The binder covered a patch formed by two helices and the neighbouring loops of its target, a Dps DNA-binding ferritin-like protein from an uncultured Caudovirales phage. All structures and binding effects described here were predicted by computation, and none was measured in an experiment.

Target sequence: MNELISALKELQADAMKMYAQSHGYHWNVEGRTFKQDHAFFLEIYEDVFDSIDPYAENLRKLGAKAPFGLIQLQQNSVMAINDSLELTSTQMITELIKTNAQIIAKLKDACDTAESAREQGVLNFLADRLDKHEFWQWQLTSTLKTSIM

Starting design, a 77-residue minibinder: SLLEEFRDFLPERTEVFEYIYETAKDEDDLRQSLRDIIIAVFNIDPDELSDEEFEEMYEAHQAAVEELQRRKRRRSR

In silico complex, binder last:
């Protein structure tokens, strides 16, 4: 149980960071693919933002309090976000792939923890988030491939 | 082979691989970033990427970035 609560607190904080990252990239992206990137980052940050409340509510259902202070959330997540204002769109996509890979790995571990704790409701939520993040990973990496070349 | 596909991908996305090299905090961070990118881009099961295969790709990445840096120095003269 303590392991699952720790995982959910970490994932909540990670989601806050990925949300801020993708939202900020949406604001600052430039270049030939601006329209596509601008819309794409919006789709990502909306999905990631919408996941934050369910992370907190699953903590509450398990009897834990849900953190909300920005300093505490920063401390709960070990992910480092590159917040340079000078990233190219390709660099922004690269950073999102890296952030997303860390979240995918943590979601897989958290699913195992939820299953071991017999928390099938939490597991169902985490598995759904894993599916969404894997979907984003597929789309993020597709912009880096030259499948016809 | 996966190594050949990776070697073909490197020159098409040199800015990605140079960026990873230049922004890594240490060698562990560089290896993790490169592994994450390879797994994601080539849609590989992490369990199917052996340590030996990864080391070959890491060496290819290092060689490619060193060659790119060498070309930049010659052009700046």
């Amino acid at each position: 149980m303590n392991e699952l609560i720790s995982a959910l607190k970490e994932l909540q904080a990670d989601a806050m960071k990925m949300y801020a990252q993708s939202h900020g990239y949406h604001w600052n992206v430039e270049g030939r693919t601006f329209k596509q990137d601008h819309a794409f980052f919006l789709e990502i940050y909306e999905d990631v933002f919408d996941s934050i409340d369910p992370y907190a509510e699953n903590l509450r259902k398990l009897g834990a309090k849900a953190p909300f202070g920005l300093i505490q959330l920063q401390q709960n997540s070990v992910m480092a976000i590159n917040d340079s204002l000078e990233l190219t769109s390709t660099q922004m996509i690269t950073e999102l792939i890296k952030t997303n890979a860390q979240i995918i790995a943590k979601l897989k571990d958290a699913c195992d923890t939820a299953e071991s704790a017999r928390e099938q409701g939490v597991l169902n939520f985490l598995a759904d988030r894993l599916d969404k993040h894997e979907f984003w990973q597929w789309q993020l990496t597709s912009t880096l491939k030259t499948s016809i070349m | 082979s996966l190594l050949e596909e990776f070697r073909d991908f490197l020159p098409e996305r040199t800015e990605v691989f140079e960026y990873i090299y230049e922004t890594a905090k240490d060698e562990d961070d560089l290896r993790q970033s490169l592994r994450d990118i390879i797994i994601a881009v080539f849609n590989i099961d992490p369990d199917e990427l052996s340590d030996e295969e990864f080391e070959e790709m890491y060496e290819a990445h290092q060689a490619a970035v060193e060659e790119l840096q060498r070309r930049k120095r010659r052009r700046s003269r």

At the start, the binder's second helix placed Glu15 against target Thr90, Ile20 against Thr94, and Tyr19 among Asn82, Leu87, Gln91, Thr94 and Glu95. On its third helix, Ser33, Asp36, Ile37, Ala40 and Val41 met target Lys98, Ala101, Ile97, Gln137 and Lys145, respectively. Binder Arg13, in a loop, hydrogen-bonded to the backbone of target Leu144. Each variant was made from, and compared with, the best design so far, called the working design.

With Asp8Tyr, the binder was predicted to hold the target about as firmly as before. Position 8 lay in the binder's first helix, and neither the small acidic side chain nor the large aromatic one made lasting contact with the target. The change was not kept.

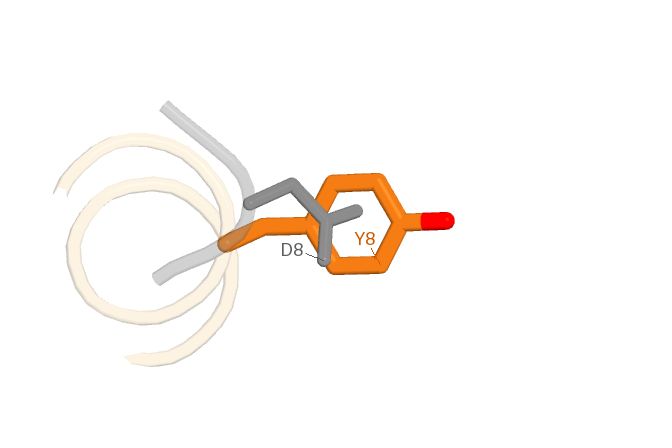
Asp8Tyr, with the old side chain in gray and the new one in orange; target residues, blue in the close-ups, were too distant to be drawn here. Each close-up shows one of several predicted models, with close polar atoms joined by dashes; a bond that most other predictions lack is treated as absent in the text.

In the variant with Phe9Ile and Ser33Ala, the modelled bond with the target was weaker than in the working design. Binder Phe9, in the first helix, had made no lasting target contact, while Ser33 had rested against target Lys98. The variant could not be placed reliably on the target. Losing the serine hydroxyl may have mattered, or losing the aromatic ring may have disturbed the binder's own packing, but the two effects could not be separated. Both changes were dropped.

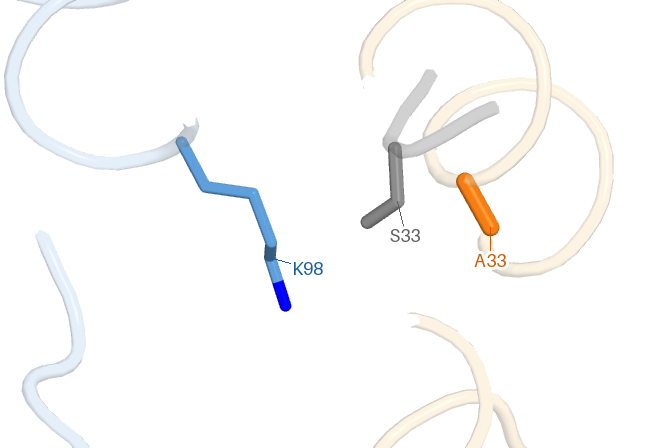
Ser33Ala beside target Lys98, with the variant laid onto the earlier design's pose.

Glu15His was predicted to give a worse binder. The glutamate had lain against target Thr90, whereas the histidine variant had no dependable binding geometry to inspect. The change exchanged a flexible, negatively charged side chain for a mostly neutral ring, so either charge or shape could have been responsible. Glu15 stayed.

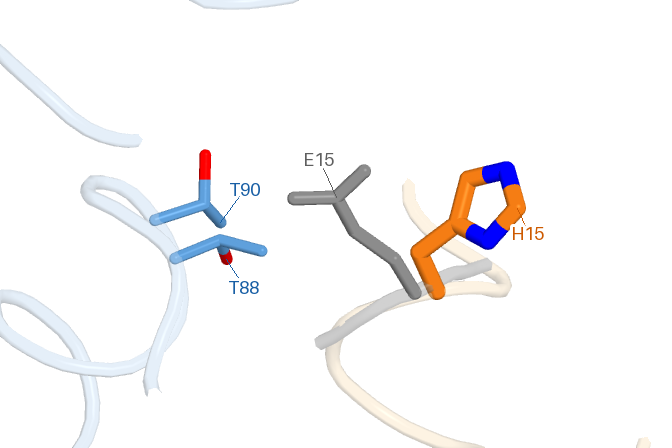
Glu15His with target Thr88 and Thr90.

With Asp36Leu, the binder was computed to hold the target more firmly. The aspartate, on the third helix, had touched only target Ala101. Leucine kept that contact and also reached Lys98 and Gln102, while binder Arg13 settled against target Leu144. A nonpolar side chain plausibly suited this site because the alanine methyl group and the carbon stems of lysine and glutamine offer a greasy surface, despite the polar tips of the latter two. This variant became the working design.

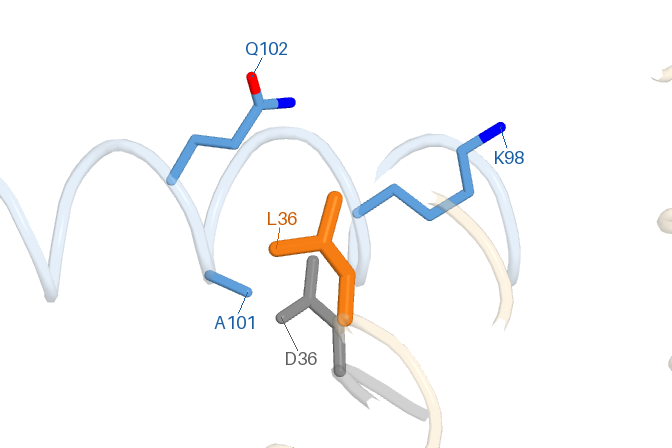
Asp36Leu with target Lys98, Ala101 and Gln102.

In the Ser76Arg variant, predicted binding was about as strong as in the working design. The position lay in the fourth helix, near the binder's C-terminus, and neither serine nor the longer, positively charged arginine engaged the target persistently. Ser76 was retained.

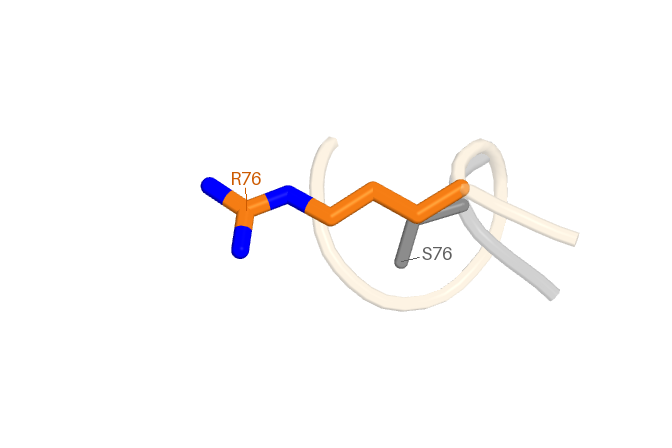
Ser76Arg, with no target residue near enough to be drawn.

Leu36Ala came out as a worse binder in the prediction. Where leucine had covered target Lys98, Ala101 and Gln102, alanine only grazed Ile97 and Ala101. Further away, binder Arg13 lost its packing against Leu144, and binder Glu15 lost both its contact with Thr90 and a hydrogen bond it had been making to Thr88. The result suggested that position 36 needed reach as well as nonpolar character. Leu36 stayed.

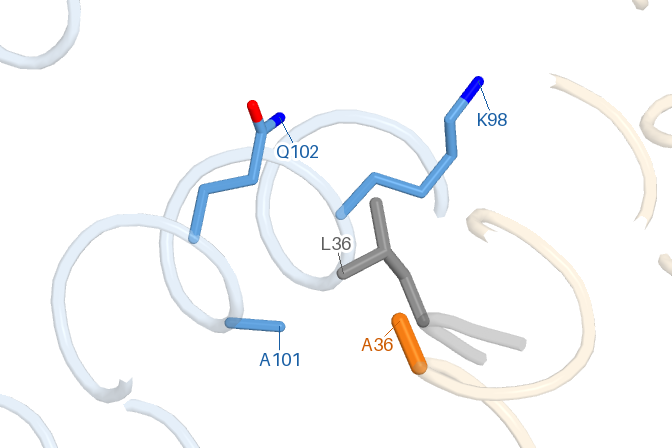
Leu36Ala with target Lys98, Ala101 and Gln102.

With Glu15Asn, the binder was expected to hold the target far less firmly. Glutamate had hydrogen-bonded to target Thr88 and leaned on Thr90, and no trustworthy arrangement of the complex emerged with asparagine. Asparagine can form hydrogen bonds, but it is shorter and uncharged. Taken with the histidine result, this pointed tentatively to a role for the carboxylate. The change was discarded.

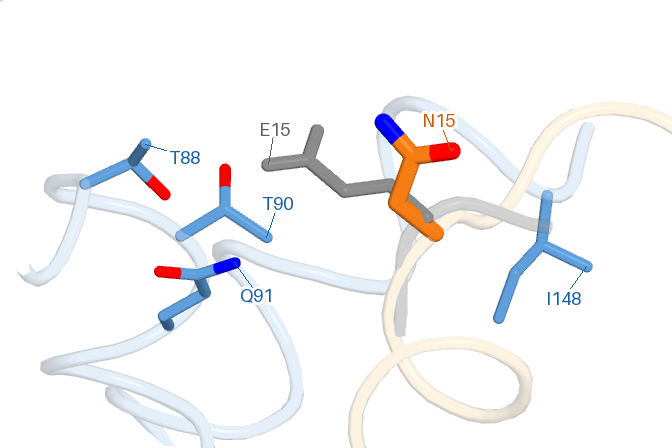
Glu15Asn with target Thr88, Thr90, Gln91 and Ile148.

In the Gln32Leu variant, the computed bond with the target was much weaker than in the working design. Gln32, on the binder's third helix, had only brushed target Gln102, and the variant's position on the target was uncertain. So faint a contact did not explain so large a loss. Gln32 was retained.

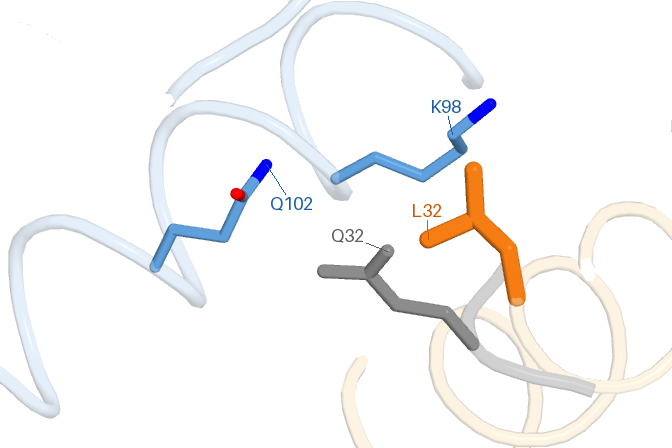
Gln32Leu near target Lys98 and Gln102, with the variant superimposed on the earlier design's pose.

Glu15Asp made for a better binder, according to the prediction. Aspartate, one methylene shorter, gave up the hydrogen bond to target Thr88 and only skimmed Thr90, so the direct contacts did not account for the gain. Across the residues tried here, however, both acids fared better than histidine or asparagine, although asparagine is almost the same size as aspartate. Negative charge therefore seemed more important than that hydrogen bond. Asp15 joined Leu36 in the working design.

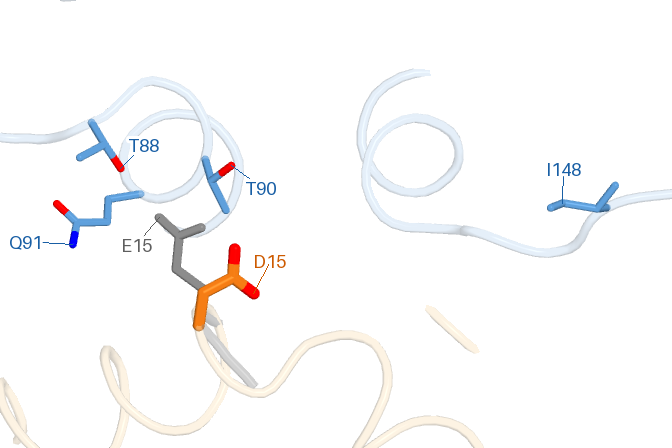
Glu15Asp with target Thr88, Thr90, Gln91 and Ile148.

With Arg13Thr and Leu36Gln together, the binder's predicted hold on the target was far looser. Binder Arg13 had lain against target Leu144 and hydrogen-bonded to its backbone, and Leu36 had covered the patch around Ala101. No reliable placement was found for the variant. Threonine lacks arginine's reach and charge, and glutamine put a polar amide where leucine had been favored, so either could have contributed. Neither was kept.

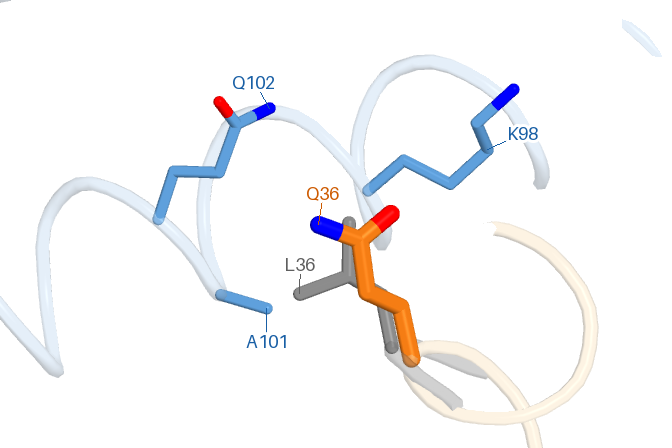
Leu36Gln with target Lys98, Ala101 and Gln102.

In the variant with Leu36Ile and Ala40Glu, modelled binding was weaker than in the working design. Isoleucine, which branches closer to the backbone than leucine, kept only the contact with target Lys98. One helical turn along, Glu40 lay against target Ile97, Ala101 and Gln137 and hydrogen-bonded to Gln137, which alanine had simply rested on. Binder Val41 gained packing against Lys145, while binder Ile37 lost it against Lys98. A poorer fit at 36 or the cost of partly burying a charge at 40 may have outweighed the added contacts. Both changes were set aside.

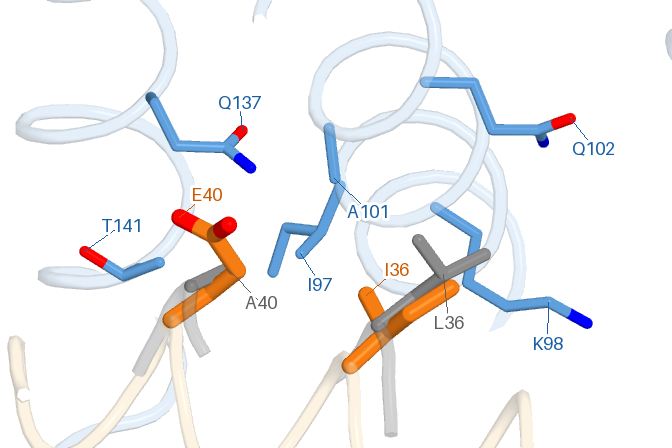
Leu36Ile and Ala40Glu with target Ile97, Lys98, Ala101, Gln102, Gln137 and Thr141.

Ile20Leu with Gln62Val was computed to be a roughly neutral pair of changes. Binder Ile20 made only glancing contact with target Thr94 in the working design, and leucine touched Thr94 and Lys98 just as lightly, while binder Ile37 lost its packing against Thr94. Position 62, in the fourth helix, had no lasting target contact with either side chain. The working design stayed as it was.

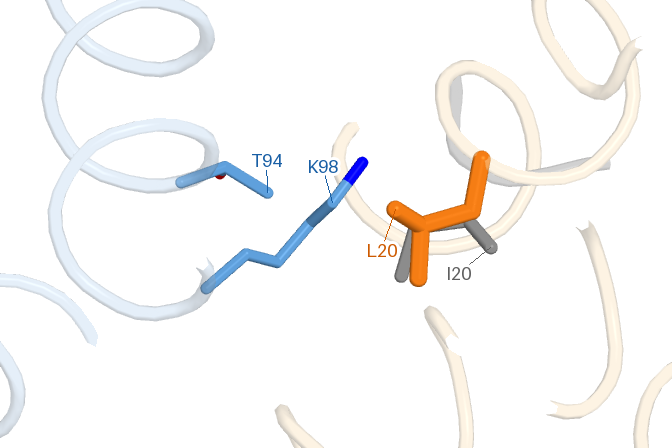
Ile20Leu with target Thr94 and Lys98.

With Ile37Val, the binder was predicted to hold the target about equally firmly. Isoleucine had sat against target Thr94, Ile97 and Lys98, and the smaller valine kept only Lys98. Binder Ile20 meanwhile gained packing against Thr94, which may have offset the loss and hinted that the two positions could share this part of the surface. Ile37 was retained.

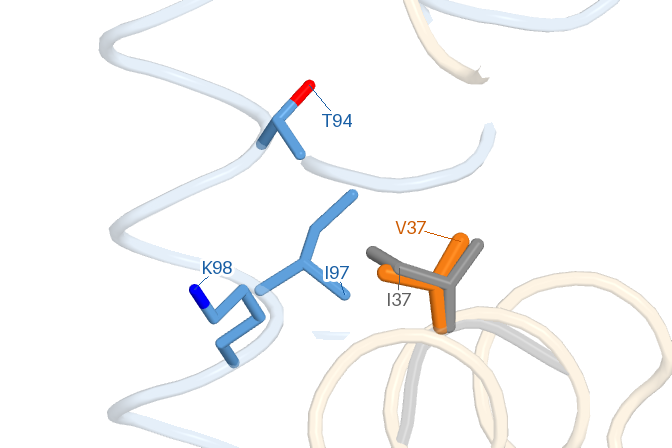
Ile37Val with target Thr94, Ile97 and Lys98.

In the Val16Leu variant, the expected bond with the target was far weaker than in the working design. Valine, on the second helix, had lightly touched target Thr90, Thr94 and Leu144, spanning both target helices. Leucine pressed on Thr94 alone, and binder Leu36 lost contact with Gln102. One reading was that the space suited a compact side chain, and that a longer one shifted the binder on the surface. Val16 stayed.

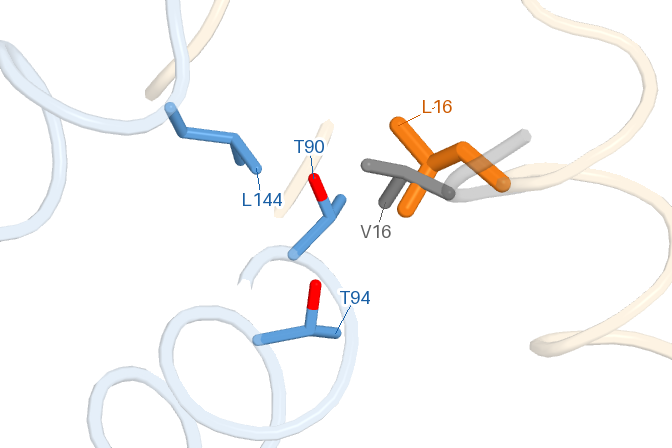
Val16Leu with target Thr90, Thr94 and Leu144.

Glu5Arg with Ala40Ser was predicted to give a better binder. Serine kept alanine's contact with target Gln137 and added a hydrogen bond to it, with little extra bulk. Position 5, in the first helix, made no lasting target contact before or after. The new hydrogen bond was a plausible cause, but the charge reversal could have acted on the binder's fold or at long range, and neither change was tested alone. Both entered the working design.

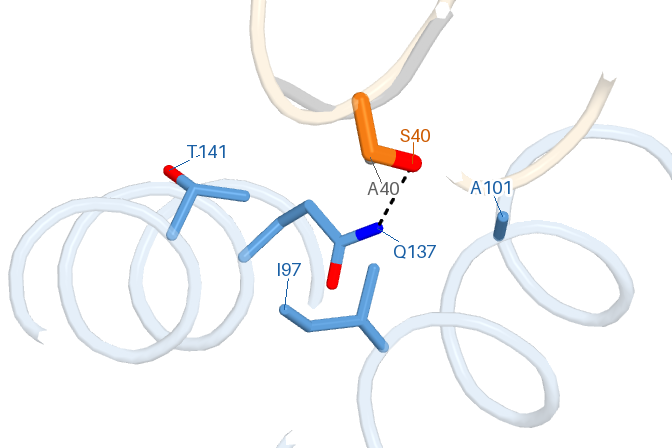
Ala40Ser with target Ile97, Ala101, Gln137 and Thr141.

With Tyr19Leu, the modelled binder held the target much less firmly. Tyrosine had lain against target Leu87, Gln91, Thr94 and Glu95 and hydrogen-bonded to Asn82 and Glu95. Leucine still touched Gln91, Thr94 and Glu95, but lost Leu87 and both hydrogen bonds. The site appeared to favor a ring long enough to reach from the target's helix to its adjoining loop, with a hydroxyl at the tip. Tyr19 was retained.

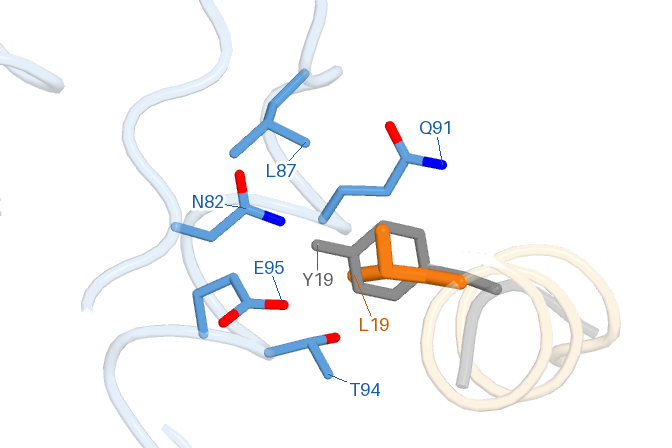
Tyr19Leu with target Asn82, Leu87, Gln91, Thr94 and Glu95.

The best design overall carried Glu5Arg, Glu15Asp, Asp36Leu and Ala40Ser. It was predicted to bind far better than the starting design, and its interface was modelled with confidence.

Final sequence: SLLERFRDFLPERTDVFEYIYETAKDEDDLRQSLRLIIISVFNIDPDELSDEEFEEMYEAHQAAVEELQRRKRRRSR

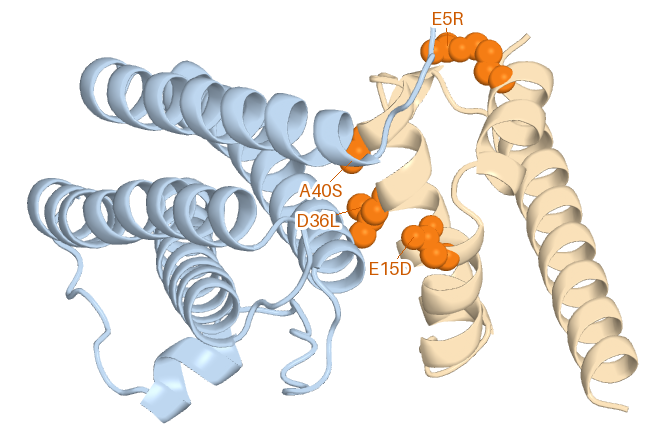
The whole final complex, with the target in pale blue, the binder in pale orange and the side chains that differ from the start as orange spheres.

Taken together, the predictions favored a binder anchored at two points along one target helix. Binder position 19 called for tyrosine, lying against the surface from target Leu87 to Glu95 and hydrogen-bonding to Asn82 and Glu95. Position 36 called for leucine, spread over target Lys98, Ala101 and Gln102. Around these anchors, the predictions preferred a compact valine at 16, against target Leu144, and an acid at 15, with aspartate ahead of glutamate. Position 37 accepted isoleucine or valine against target Lys98. A small hydrogen-bonding serine at 40 appeared to suit target Gln137, although its benefit was seen only alongside Arg5. In the final model, further hydrogen bonds joined binder Glu12 to target Thr146, Arg13 to Thr90 (in place of its earlier partner, Leu144), Ser33 to Lys98, and the Val41 backbone to Lys145.

The predictions argued against leucine at binder positions 16, 19 or 32, histidine or asparagine at 15, and alanine or aspartate at 36. Glutamine or isoleucine at 36, threonine at 13, glutamate at 40, isoleucine at 9 and alanine at 33 also warranted caution, though each was tried only as part of a pair. Single changes away from the interface, at 8 and 76, made little predicted difference. Within it, the predictions favored matching each side chain's size, shape and charge to its site over simply adding contacts or nonpolar bulk.